# Side-chain replacements in a minibinder against a TraR/DksA zinc finger protein

The starting design was a 74-residue minibinder that laid its second and third helices against a mostly helical surface of its target, a TraR/DksA C4-type zinc finger protein from Gammaproteobacteria.

Target sequence: MPFQEYKRRLIQRKMELERQQVSLQQDLSKEHSHDFAEQAQERENDDVLTSLKHHAEAELAEINQALLRMEQGVYAQCTRCGAKINPARLEALPATAFCVNCSH

Starting binder: SGEYMRRIEEALRLAEEVLRKSKDPKLRAFVKLLSEVLKRMRAKGGPPSDIAPKLVSAIINFLKRSLEQIEAAQ

Structure prediction before any mutation:
Amino acid sequence: MPFQEYKRRLIQRKMELERQQVSLQQDLSKEHSHDFAEQAQERENDDVLTSLKHHAEAELAEINQALLRMEQGVYAQCTRCGAKINPARLEALPATAFCVNCSH
Amino acid sequence: SGEYMRRIEEALRLAEEVLRKSKDPKLRAFVKLLSEVLKRMRAKGGPPSDIAPKLVSAIINFLKRSLEQIEAAQ
């Protein structure tokens, strides 16, 4: 898959995540009920929304770093060891910064 | 890693059960979003950080509570 196709996929995913973040922030900004029983359920819902927001923020950071590596001409270079990242790995994980040996 | 992946599979099974049992369009839309997030996490093969396991735990708890509420309404 050509380099420009990976970039297009990353930009599209970034836009999807940005739209999700706006929606999640709107949901988190809603006021809670004064009823204690409803507050307990609303807190559990907020826990999911907060966790999802944090997870999306981590993915956005990963994408932005991958786009930066593309601009710098080092997209396929493992940031830990310097080895070339296998093209099949980049096809499956376009935002990865690591070769298979350096991934956790 | 095996425990993390098993919990993702558990969360996906729970999501499917909610989608089979609920007609609430808002709940269904949210659970479909959670399912897509879980599938992306599964494809990565392991947790990139402590954020991922916490998200899986929160999703499981939410889905179990949703199923309890659905059963209580039947």
């Amino acid at each position: 898959m050509p380099f420009q196709e990976y970039k297009r996929r990353l930009i599209q995913r970034k836009m999807e995540l940005e739209r999700q973040q706006v929606s999640l922030q709107q949901d988190l900004s809603k006021e809670h009920s004064h009823d204690f029983a409803e507050q307990a359920q609303e807190r559990e819902n907020d826990d999911v929304l907060t966790s999802l927001k944090h997870h999306a923020e981590a993915e956005l950071a990963e994408i932005n770093q991958a786009l930066l590596r593309m601009e710098q001409g080092v997209y396929a270079q493992c940031t830990r060891c310097g080895a070339k990242i296998n093209p099949a790995r980049l096809e499956a994980l376009p935002a990865t910064a690591f070769c298979v040996n350096c991934s956790h | 890693s095996g425990e993390y992946m098993r919990r993702i599979e558990e969360a996906l099974r729970l999501a499917e059960e909610v989608l089979r049992k609920s007609k609430d369009p808002k709940l269904r839309a949210f659970v479909k979003l959670l399912s897509e997030v879980l599938k992306r996490m599964r494809a990565k093969g392991g947790p990139p950080s402590d954020i991922a396991p916490k998200l899986v735990s929160a999703i499981i708890n939410f889905l179990k509570r949703s199923l309890e509420q659905i059963e209580a309404a039947q």

Binder Phe30, Val37, Leu55, Ala58 and Phe62 covered a hydrophobic patch formed by target Val48, Leu49 and Leu52, while binder Met41, Ile51 and Leu55 gathered around target His55. Toward the edges, binder Arg65 formed a salt bridge with target Glu44, and binder Arg40 lay against target Arg13.

All structures and all gains or losses in binding here came from computation, and none was checked by experiment. Each trial made replacements in the incumbent, meaning the best binder up to that point.

## Trial 1: R40I and R65A

These replacements removed Arg40 from beside target Arg13 and took Arg65 away from its partner, target Glu44. Predicted binding was much weaker, and the variant could not be placed reliably on the target. Losing the salt bridge may have contributed, but the two effects could not be separated.

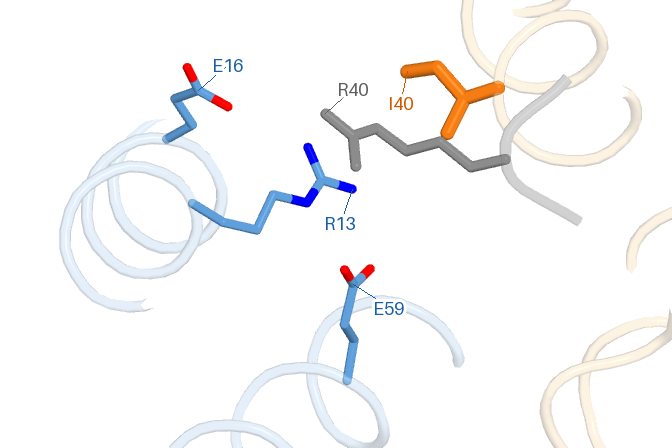
R40I near target Arg13, Glu16 and Glu59, with the old side chain in gray, the new one in orange and target residues in blue. Here and below, any dashes link polar atoms that lie close in one sampled model; some don't hold up in repeat predictions, and the text doesn't count them.

## Trial 2: A52E

Ala52, on helix 3, only grazed target His55. With glutamate there, the design came out ahead in the prediction and became the incumbent. Glu52 packed against that histidine, probably because its longer side chain could cover a ring that alanine hardly reached. Elsewhere, binder Lys44 picked up target Leu93, and binder Pro47 met target His104.

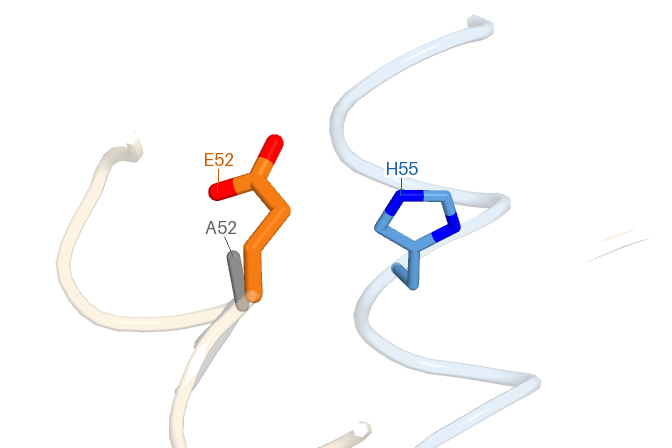
A52E beside target His55.

## Trial 3: L34I, K44Y and K54Q

Leu34 rested on target Leu52, Lys44 paired with target Glu62 while lying against Leu93, and Lys54 brushed target Ser51. The variant fell far behind in the prediction. Ile34 and Tyr44 made only glancing contacts, Gln54 made no steady one, and binder Ala58 lost target Val48. New contacts, including a hydrogen bond from binder Glu52 to target His55, apparently could not offset the missing salt bridge and looser packing.

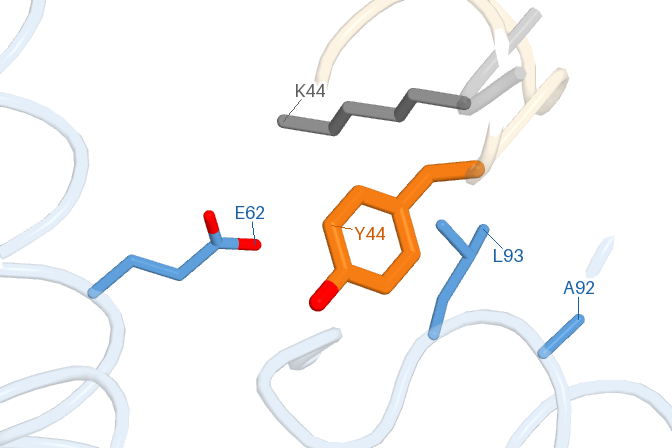
K44Y with target Glu62, Ala92 and Leu93.

## Trial 4: V37I and Q69S

Val37 on helix 2 sat against target Leu52, and Gln69 on helix 3 hydrogen-bonded to target Gln41. Replacing both gave weaker predicted binding. Although larger, Ile37 only skimmed target Leu52 and His55, and Ser69 held no lasting contact. A poorer fit at position 37 was one plausible cause, and the lost hydrogen bond another.

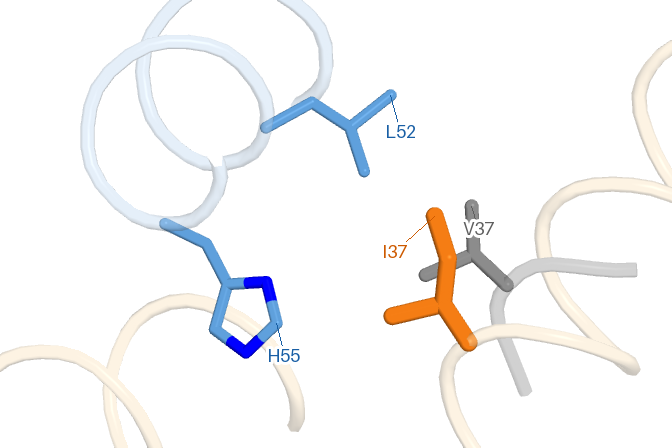
V37I beside target Leu52 and His55.

## Trial 5: R40K

In the incumbent, Arg40 packed against target Arg13 despite their like charges, and also formed a salt bridge with target Glu16. Lysine came out behind in the prediction. It remained close to the target's positive charge but lost both the packing and the bridge. Arginine's flat guanidinium group can stack against another arginine, which may be why keeping the charge was not enough.

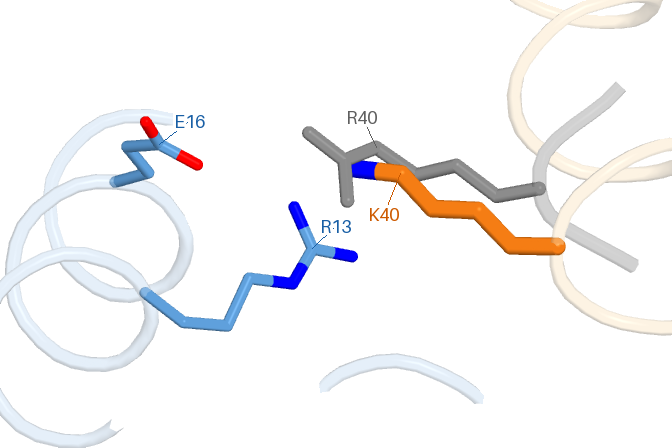
R40K with target Arg13 and Glu16.

## Trial 6: I51L and I59R

On helix 3, Ile51 leaned on target His55 and Ile59 lightly touched target Val48. Binding was predicted to be much weaker, with no dependable pose. A long, charged arginine beside the hydrophobic patch was a reasonable suspect, though the altered branching at position 51 could also have mattered.

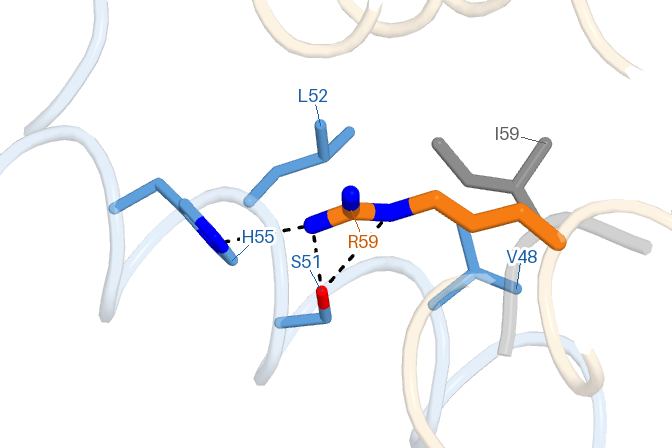
I59R with target Val48, Ser51, Leu52 and His55.

## Trial 7: E52L, F62V and R65Q

Glu52 lay on target His55, Phe62 covered target Asn45 and Val48, and Arg65 paired with target Glu44. The prediction put this variant far behind. It bound in a different pose, with Val62 on target Leu52 and His55, Gln65 on target Arg13, and Leu52 just reaching target Asn45. Changing contacts along so much of helix 3 probably removed what had held it in register.

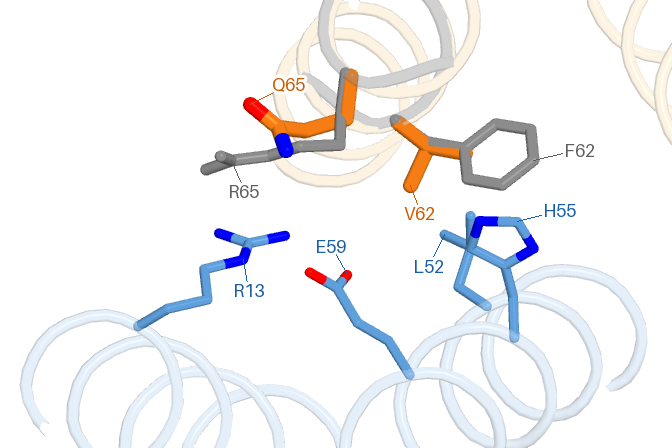
F62V and R65Q near target Arg13, Leu52, His55 and Glu59, with the old binder laid onto the new pose.

## Trial 8: E52L, N61G and S66N

Glu52 contacted target His55, Asn61 skimmed target Glu44, and Ser66 had no consistent partner. Predicted binding was far weaker, and no reliable complex emerged to explain why. Glycine tends to destabilize helices, so it may have loosened helix 3, on top of any cost from replacing Glu52.

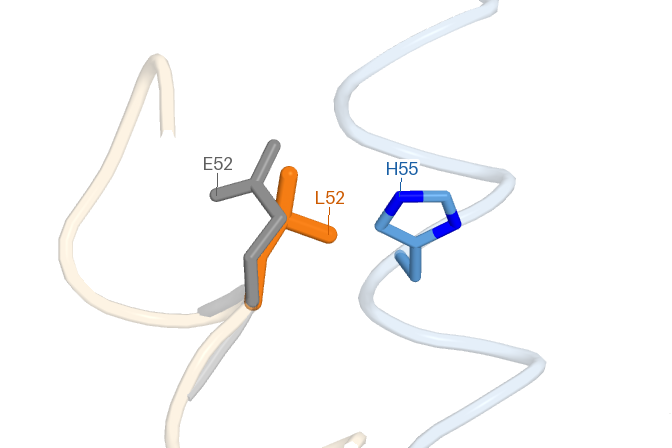
E52L beside target His55, with the variant laid onto the earlier design's pose.

## Trial 9: R40W, M41G and I51L

Arg40 engaged target Arg13 and Glu16, while Met41 and Ile51 both pressed on target His55. This combination finished far behind in the prediction and had no trustworthy pose. Tryptophan could not keep the salt bridge, and glycine offered the histidine no side chain, so several losses may have added up.

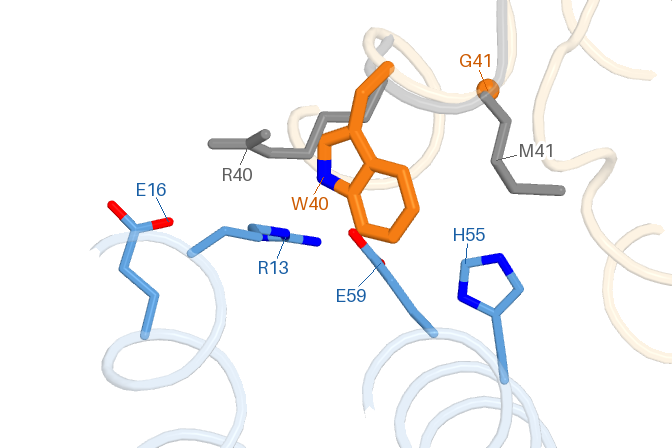
R40W and M41G near target Arg13, Glu16, His55 and Glu59, with the variant laid onto the earlier design's pose.

## Trial 10: F30L and V37T

On helix 2, Phe30 spanned target Val48, Leu49 and Leu52, and Val37 also met Leu52. Predicted binding was stronger, and both replacements joined A52E in the incumbent.

Leu30 kept only target Leu49, and Thr37 stayed on target Leu52. Binder Leu33 now packed on target Leu52 and binder Ile59 on target Val48, while binder Leu34 lost its packing on target Leu52 and binder Pro47 left target His104. The smaller residue at position 30 may have let the helices settle differently, but neither replacement was tested alone.

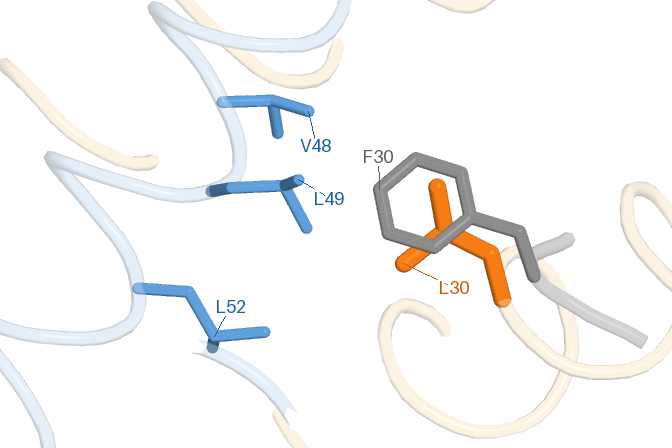
F30L with target Val48, Leu49 and Leu52.

## Trial 11: L33R and T37K

Leu33 touched target Gln20 and Leu52, and Thr37 shared that leucine. With positive charges at both positions, predicted binding was much weaker. The binder moved to another pose, where Arg33 hydrogen-bonded to target Ser51, and Lys37 formed a salt bridge with target Glu44 and a hydrogen bond with Asn45. The charges probably suited the hydrophobic patch poorly, and their new polar partners did not make up for it.

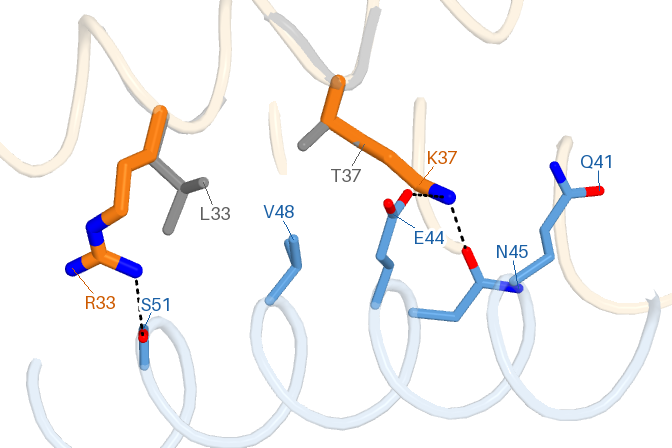
T37K and L33R near target Glu44, Asn45, Val48 and Ser51, with the old binder laid onto the new pose.

## Trial 12: L30I

Leu30, which rested on target Leu49, was exchanged for its isomer. The variant came out behind in the prediction. Ile30 still packed on the same residue, so the contacts did not explain the difference. Branching closer to the backbone may have suited this helical site less well.

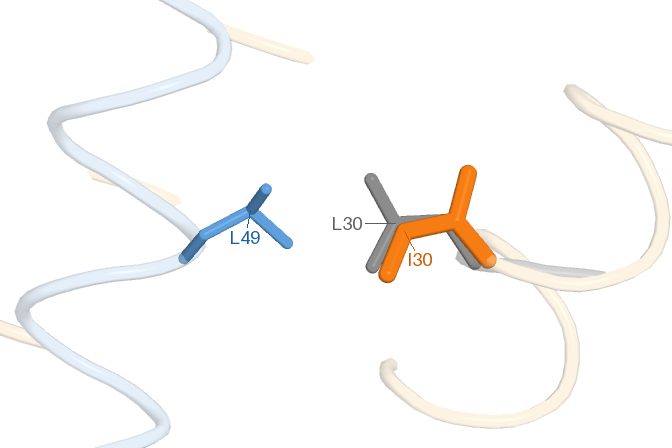
L30I beside target Leu49.

## Trial 13: L34Q, A43I and Q69K

Leu34 lay against target Val48, Ala43 had no steady partner, and Gln69 touched target Gln41. The design came out ahead in the prediction, and all three replacements were carried forward.

Ile43 reached target Leu93, and binder Thr37 added target His55. Gln34 only brushed target Val48 and Leu52, and Lys69 made no persistent contact. Added hydrophobic packing at position 43 was an appealing explanation, although the gain could only be assigned to the set.

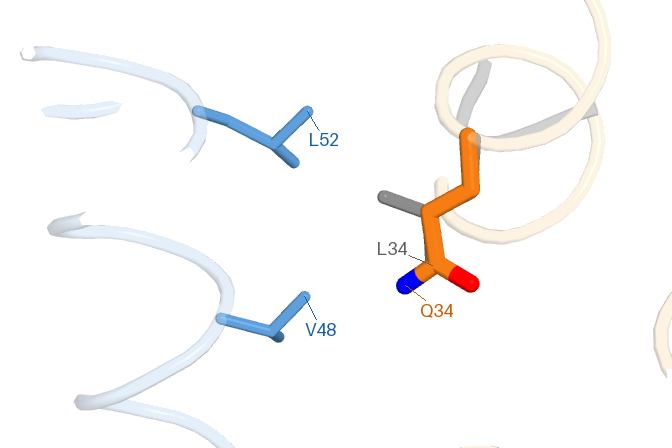
L34Q with target Val48 and Leu52.

## Trial 14: L33S

In the new incumbent, Leu33 packed against target Gln20. Serine alone made predicted binding much weaker. Ser33 had no stable contact, binder Leu30 lost target Leu49, and binder Thr37 lost target His55. Those wider losses suggested that the leucine helped seat this whole stretch of helix 2.

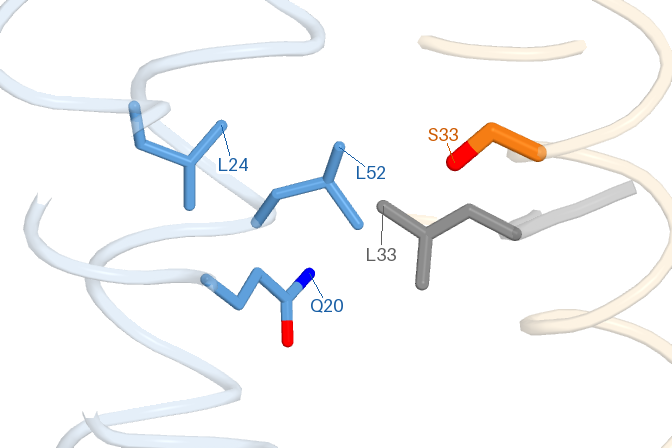
L33S with target Gln20, Leu24 and Leu52.

## Trial 15: T37Y, R40Q and G46S

Thr37 sat against target Leu52 and His55, Arg40 against target Arg13, and the loop residue Gly46 just reached target His104. In the prediction the variant trailed by a wide margin, and its placement was uncertain. Tyrosine may have crowded a site that fitted threonine, though losing the arginine or the flexible glycine could also have hurt.

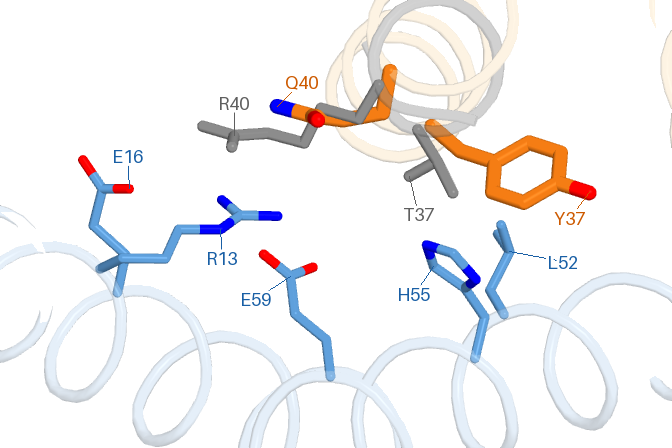
T37Y and R40Q with target Arg13, Glu16, Leu52, His55 and Glu59.

## Trial 16: K26E and E52I

Lys26 sat near the like charge of target Lys30, and Glu52 packed on target His55. Predicted binding was weaker. Glu26 made only slight contact with the target lysine, while Ile52 and binder Ile51 both lacked packing on the histidine. That loss probably outweighed any relief of repulsion, as well as a new contact between binder Pro48 and target His104.

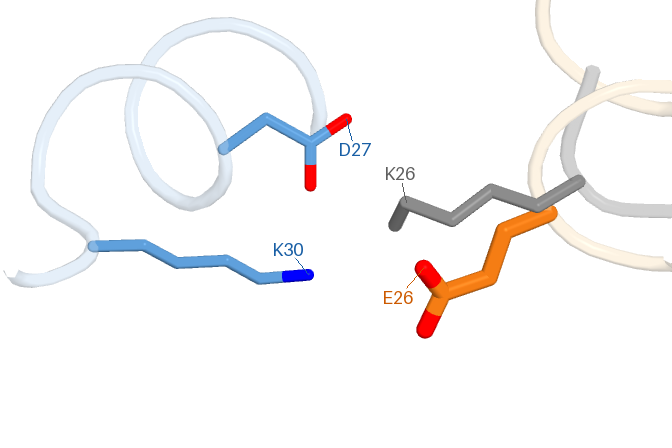
K26E near target Asp27 and Lys30.

## Trial 17: K26D and L33M

Lys26 again started close to target Lys30, with Leu33 on target Gln20. The pair left the design behind the incumbent in the prediction. Asp26 found no regular partner, while Met33 touched target Gln20 and Leu24. With a like-charge pairing gone and packing extended, the contacts offered no clear reason for the result.

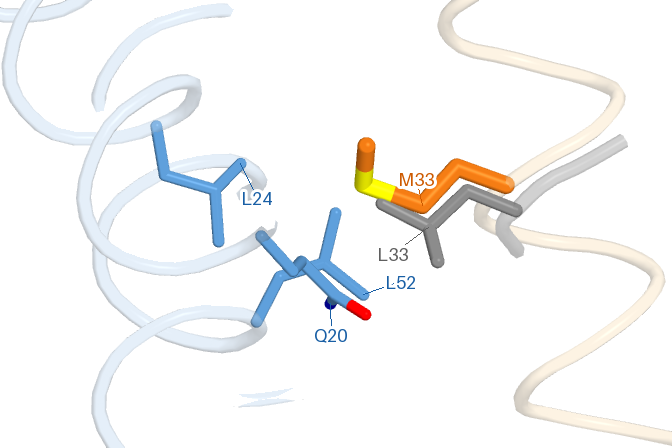
L33M with target Gln20, Leu24 and Leu52.

## Trial 18: L33F, R40M and F62M

Leu33 met target Gln20, Arg40 lay along target Arg13, and Phe62 covered target Asn45 and Val48. Much weaker binding was predicted, without a well-defined pose. Reshaping contacts on both helices at once may have spoiled the fit, but no single replacement could be blamed.

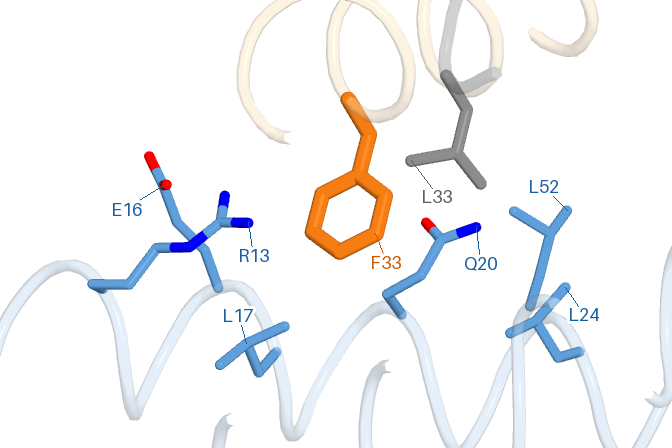
L33F with target Arg13, Glu16, Leu17, Gln20, Leu24 and Leu52.

## The final design: F30L, L34Q, V37T, A43I, A52E and Q69K

The incumbent from trial 13 was the best overall, with much stronger predicted binding than the start and a confidently modelled interface.

Final binder: SGEYMRRIEEALRLAEEVLRKSKDPKLRALVKLQSETLKRMRIKGGPPSDIEPKLVSAIINFLKRSLEKIEAAQ

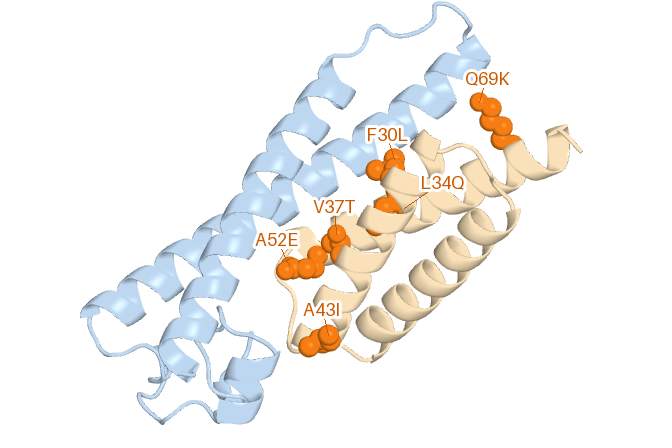
The whole final complex, with the target in pale blue, the binder in pale orange and the side chains that differ from the start as orange spheres.

## What this target wanted from a binder

The predictions favored uncharged cover over target Val48, Leu49 and Leu52, supplied by binder Leu30, Thr37, Leu55, Ala58, Ile59 and Phe62. They also favored surrounding target His55 with binder Thr37, Met41, Ile51, Glu52 and Leu55. At the edges, the best design paired binder Arg65 with target Glu44 and binder Lys44 with target Glu62, and placed binder Ile43 and Lys44 against target Leu93.

Single replacements gave the clearest preferences on the binder: glutamate over alanine at 52, arginine over lysine at 40, leucine over isoleucine at 30, and leucine well over serine at 33. Even conservative exchanges carried a predicted cost.

The combined replacements argued, less directly, against positive charges at binder positions 33, 37 and 59, larger side chains at 37, glycine within the helices, and giving up the edge salt bridges. No variant that removed the positive charge at binder 26 or 40 came out ahead, despite the like charges nearby. The predictions favored keeping both helices seated on the hydrophobic patch and on target His55.